Client: What surface of the target, histone H2A from Nephilidae, does this minibinder cover?
Target sequence: MVKHQKSSNKKSSGSKGRDMLINVQAIHDVLTQTTEVQVQPIASVYLTAILQFITAEVIETALNSKLGQKQESTTLNTDDINKAIQADPDLMRLFNIT
Starting binder: MRLFRRFFRRVRRRYPGIYGLVVRVFRRLVRVALSIIFSIADSDSDIDSALEELASLFSGFSPDEQEAFALFLEALAEFMRERRRRRRR

Consultant: A mostly hydrophobic, helical one. Binder helix 2 lies across the target's L47, I54, I81, L94 and F95. Helix 3 covers target V30 to T34, helix 4 covers A43 to I50, and helix 1 reaches F53 and D90. All structures and outcomes here are computed, not measured.

Client: What happens if the binder takes the replacements L3D and A33Y?

Consultant: Computed binding goes down. Binder L3 has no steady contact, while A33 rests on target I54. The variant has no reliable pose, so neither replacement can be singled out.

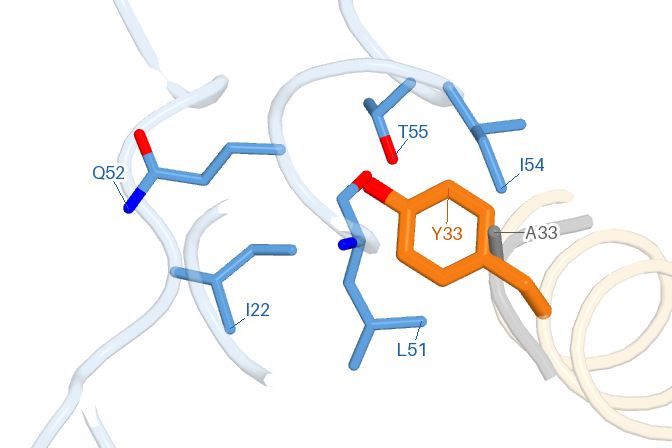
A33Y, overlaid on the earlier pose near target I22, L51, I54 and T55, with the old side chain gray, the new one orange and target residues blue. In every panel, a dashed line is a polar contact in that particular model; only those that persist from model to model count as bonds in the text.

Client: And L3D with F4L?

Consultant: That ranks lower too, with no dependable placement. Binder F4 starts against target F53 and I54, and leucine may cover them less well in this setting.

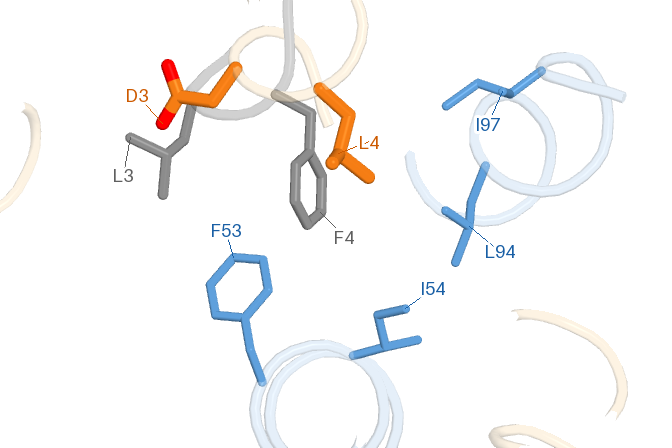
F4L and L3D beside target F53, I54 and L94.

Client: What about L51W and L73G?

Consultant: The pair is predicted to bind more tightly and becomes the current lead. In helix 3, the larger tryptophan keeps target V30 and trades A26 for I27. In helix 4, glycine gives up leucine's hold on target A43 and L47 and only grazes Y46 and I50. The binder shifts, bringing its M1 and F4 to target E57. Added bulk at one site and removed bulk at the other may let it settle differently.

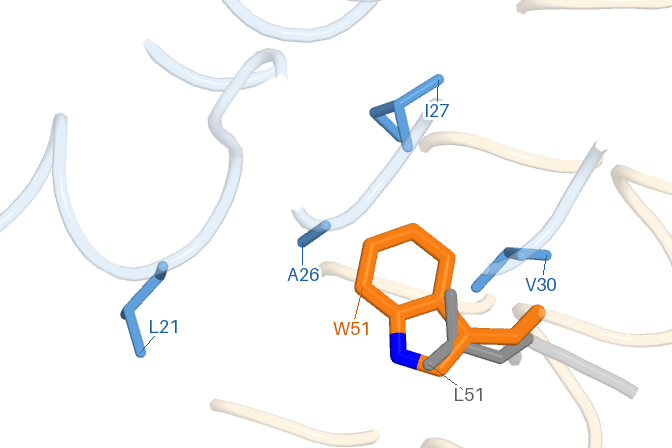
L51W beside target A26, I27 and V30.

Client: From that lead, how do L29I, A33V, F38L and F58K fare?

Consultant: Computed binding drops sharply, and no trustworthy pose remains. All alter hydrophobic contacts: binder L29 with target L47 and I50, A33 with I54, F38 with T78 and I81, and F58 with L31 and A43. Lysine's charge seems ill suited to that last patch, but its effect is not isolated.

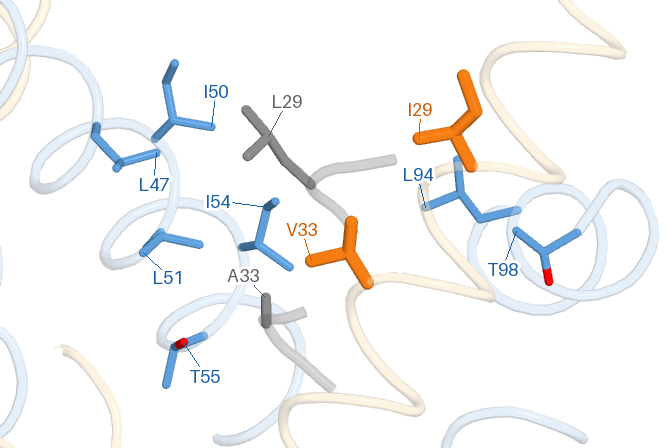
L29I and A33V, overlaid on the earlier pose near target L47, I50 and I54.

Client: What do L54F and L76A do?

Consultant: They are predicted to be very harmful, leaving the placement uncertain. Binder L54 sits against target L47 and L51, where a ring might crowd. Binder L76 spans target A49, I50 and F53, probably too much for alanine to cover.

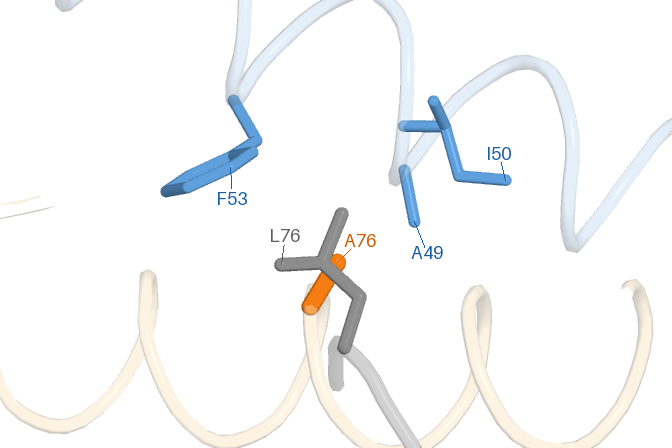
L76A beside target A49, I50 and F53.

Client: Suppose the step is I36T with F38L.

Consultant: It ranks far lower, with no convincing pose. In the lead, binder I36 touches target I22, and F38 touches T78 and I81. Both replacements shrink helix 2's hydrophobic surface, which may be too much together.

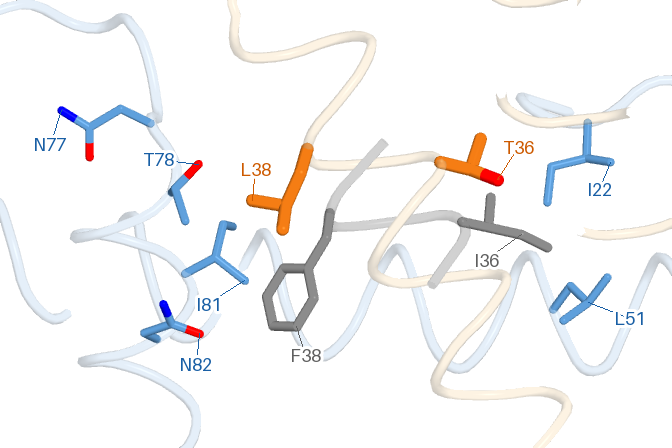
F38L and I36T near target I22, T78 and I81.

Client: How about L3D, F4L and V30A?

Consultant: Computed binding goes up, and all three are carried forward. Binder D3 keeps target F53, despite the like charge of E57 nearby. Binder L4 retains F53 and meets D90, but loses the ring's contacts with I54, E57 and L94. The smaller A30 keeps target I54 and L94 and adds F95, while binder R27 hydrogen-bonds to the backbone of L94. Alanine may let helix 2 sit closer. L3D and F4L ranked lower on the starting design, so context appears to matter.

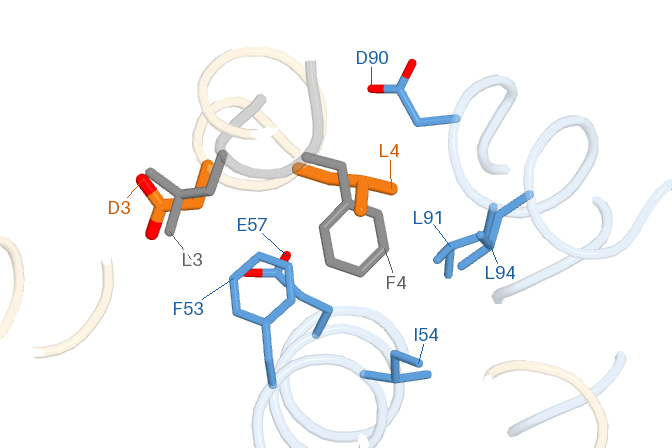
F4L and L3D near target F53, E57, D90 and L94.

Client: What follows from I36L, W51F and G73L?

Consultant: A much weaker binder is expected, with no clear pose. Binder I36 has no steady contact by now, but the other replacements shrink the ring on target I27 and V30 and restore bulk near Y46 and I50. That may undo the fit gained with W51 and G73.

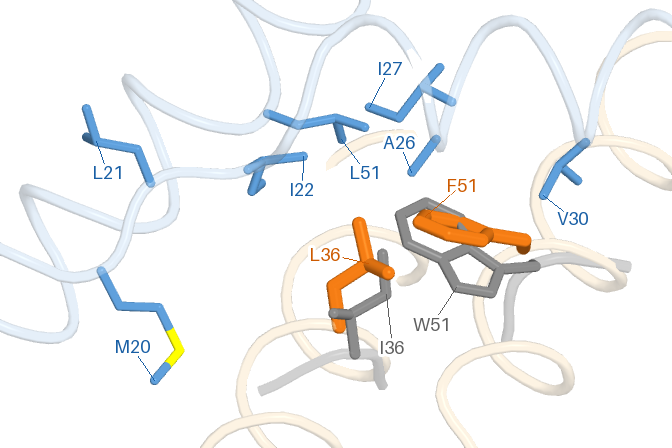
W51F and I36L near target I22, I27 and V30.

Client: And L29G, F58L, E74D and F79L?

Consultant: Computed binding falls steeply, and the pose is unresolved. Each shortens a contacting side chain: binder L29 on target L47 and I50, F58 on L31, A43 and L47, E74 on Y46, and F79 on F53. Glycine could also destabilize helix 2.

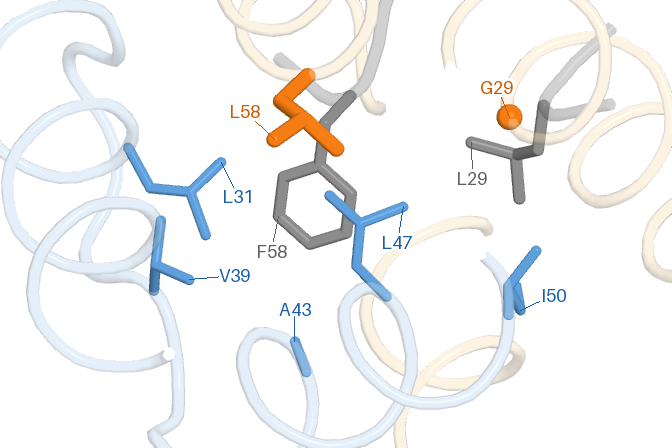
F58L and L29G near target L31, A43, L47 and I50.

Client: What does A33Y do alongside E52A?

Consultant: That design ranks far lower and cannot be placed reliably. Binder E52 has no steady contact, so suspicion falls on fitting tyrosine where A33 meets target I54, though that is an inference.

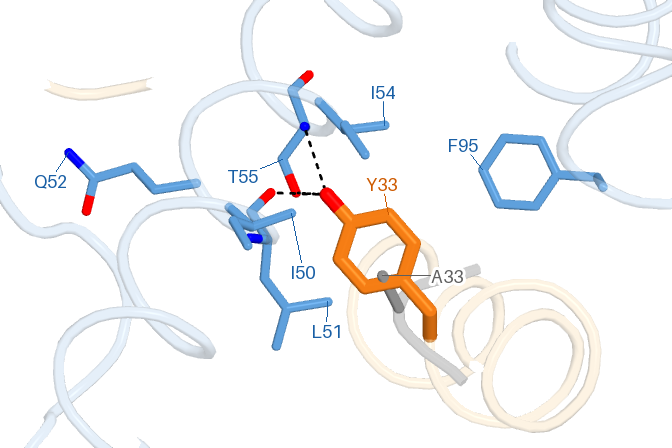
A33Y near target L51, I54 and T55.

Client: How do A55V and F69E turn out?

Consultant: The variant is predicted to bind much more weakly, without a credible pose. Binder A55 only brushes target L31 and T34, but F69 nestles among A43, Y46, L47 and I50. Burying a carboxylate there is the likelier problem.

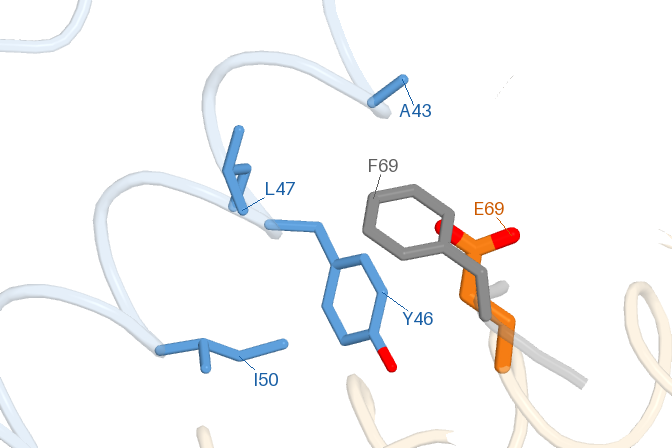
F69E beside target A43, Y46, L47 and I50.

Client: What about E52A with F72L?

Consultant: Together they are predicted to be helpful, and both join the current lead. Binder position 52 still makes no steady contact, and L72 touches target I50 as the ring did. Binder F7 gains target F53 as L4 loses it, and L76 gains A49. Alanine favors helices, but the contacts don't clearly explain the gain.

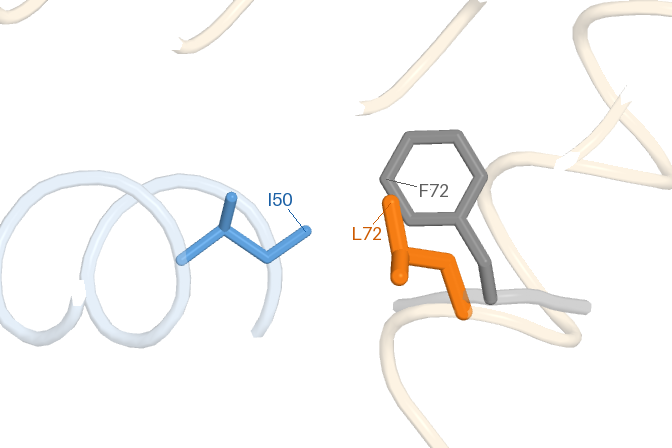
F72L beside target I50.

Client: And A33Y with R88A?

Consultant: Computed binding goes down. Binder Y33 keeps target I54, adds L51 and hydrogen-bonds to T55, but binder I37 loses T55 and V58, and binder L54 loses L47. Position 88 has no steady contact either way. The ring's gains may come at its neighbors' expense.

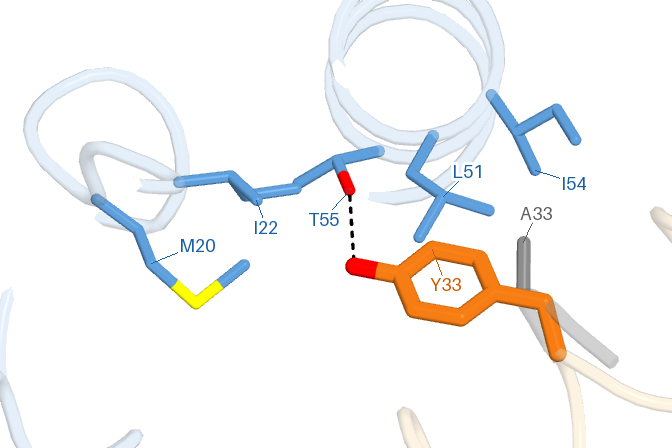
A33Y near target L51, I54 and T55.

Client: What comes of D3E and A30G?

Consultant: The design is expected to be a weaker binder. Binder E3 keeps target F53 and now touches E57. Binder A30 fits against target I54, L94 and F95, whereas glycine barely reaches I54 and F95. Losing that methyl group plausibly costs both packing and helix stability.

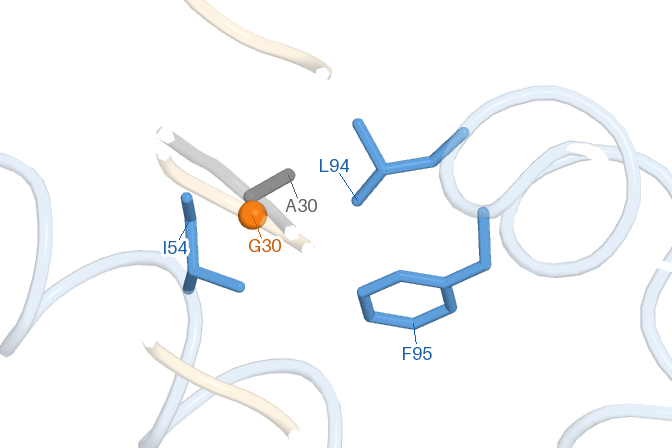
A30G beside target I54, L94 and F95.

Client: Suppose the replacements are L29I, A33L, W51L and A52E.

Consultant: That ranks far lower. Binder I29 keeps target I50 but loses L47, and L33 moves from I54 to I50 and L51. Leucine at binder position 51 holds target V30 but not I27, and E52 has no steady contact. Binder A30 also loses target I54, and F58 loses L31, suggesting a looser fit in several places.

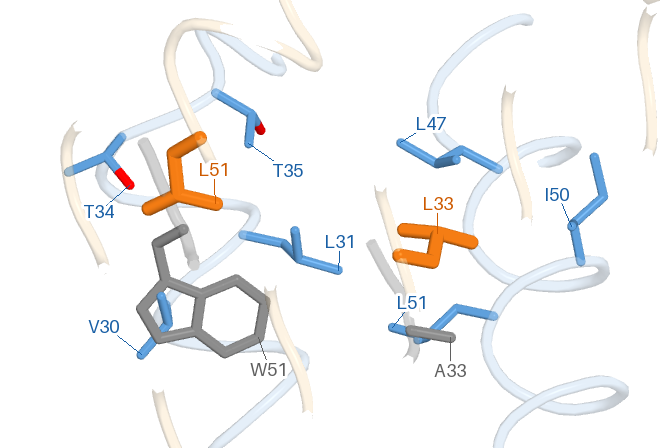
A33L and W51L near target V30, I50 and L51.

Client: How do I18R, A33Y, F38L and S56Y fare?

Consultant: They are predicted to tighten binding, and all enter the current lead. Binder Y33 extends beyond target I54 to I22 and L51, with its hydroxyl suited to the hydrogen bond it makes with T55. Binder L38 keeps target T78 and I81 but drops N82. Y56 reaches target T34 and T35, where serine had no steady contact, while binder position 18 stays unengaged. A33Y and F38L both appear in lower-ranking variants, so the gain may depend on this combination, perhaps on Y56's added foothold.

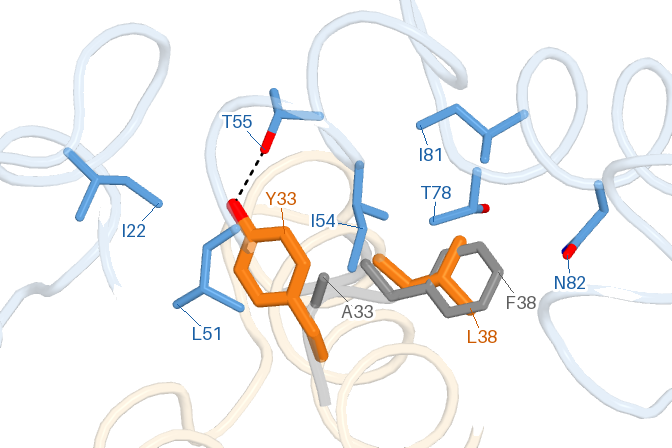
A33Y and F38L near target I22, L51, I54, T55, T78 and I81.

Client: What about D3H and L38M?

Consultant: Computed binding goes down. Binder H3 keeps target F53 without the like charge near E57, and M38 touches T78 and I81 just as leucine does. Those contacts don't explain the drop, though binder R2 loses its hydrogen bond to target T61.

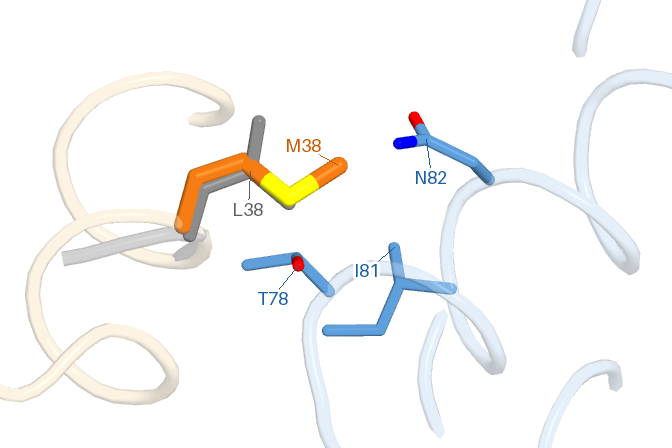
L38M beside target T78, I81 and N82.

Client: Which design is best overall?

Consultant: The one carrying L3D, F4L, I18R, V30A, A33Y, F38L, L51W, E52A, S56Y, F72L and L73G. It ranks far higher than the start, and its interface is predicted with confidence.
Final binder: MRDLRRFFRRVRRRYPGRYGLVVRVFRRLARVYLSIILSIADSDSDIDSAWAELAYLFSGFSPDEQEAFALLGEALAEFMRERRRRRRR

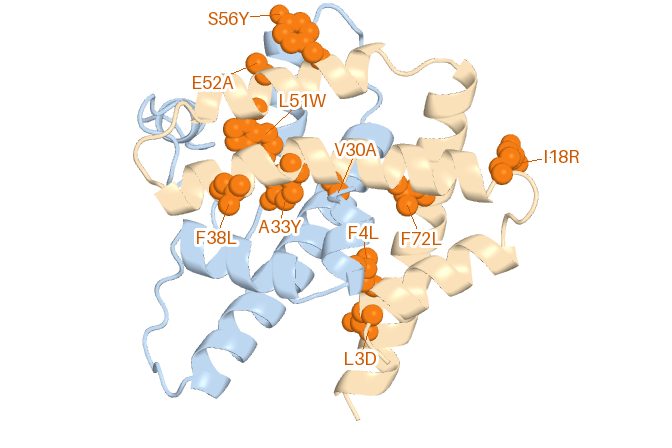
The whole final complex, with the target pale blue, the binder pale orange and side chains that differ from the start as orange spheres.

Client: So what does this target want from a binder?

Consultant: The predictions favor broad hydrophobic coverage with carefully placed bulk. Binder W51 covers target I27 and V30, F58 covers L31 and A43, and F69 covers A43 to I50. Leucines suit binder positions 29, 54 and 76, against target L47, L51 and F53 respectively. Small residues are favored at binder 73, paired with W51, and at 30, where alanine meets target L94 and F95. Binder Y33, bonding to target T55, is favored only in the combination that includes L38 and Y56. At the rim, binder R2 and R5 form salt bridges with target D90, and R27 and R31 hydrogen-bond around R93 to N96.

The predictions argue against charges at binder 58 or 69, glycine at 29 or 30, and shrinking W51 or L76. Every step changes several residues at once, so these preferences are inferences from combinations.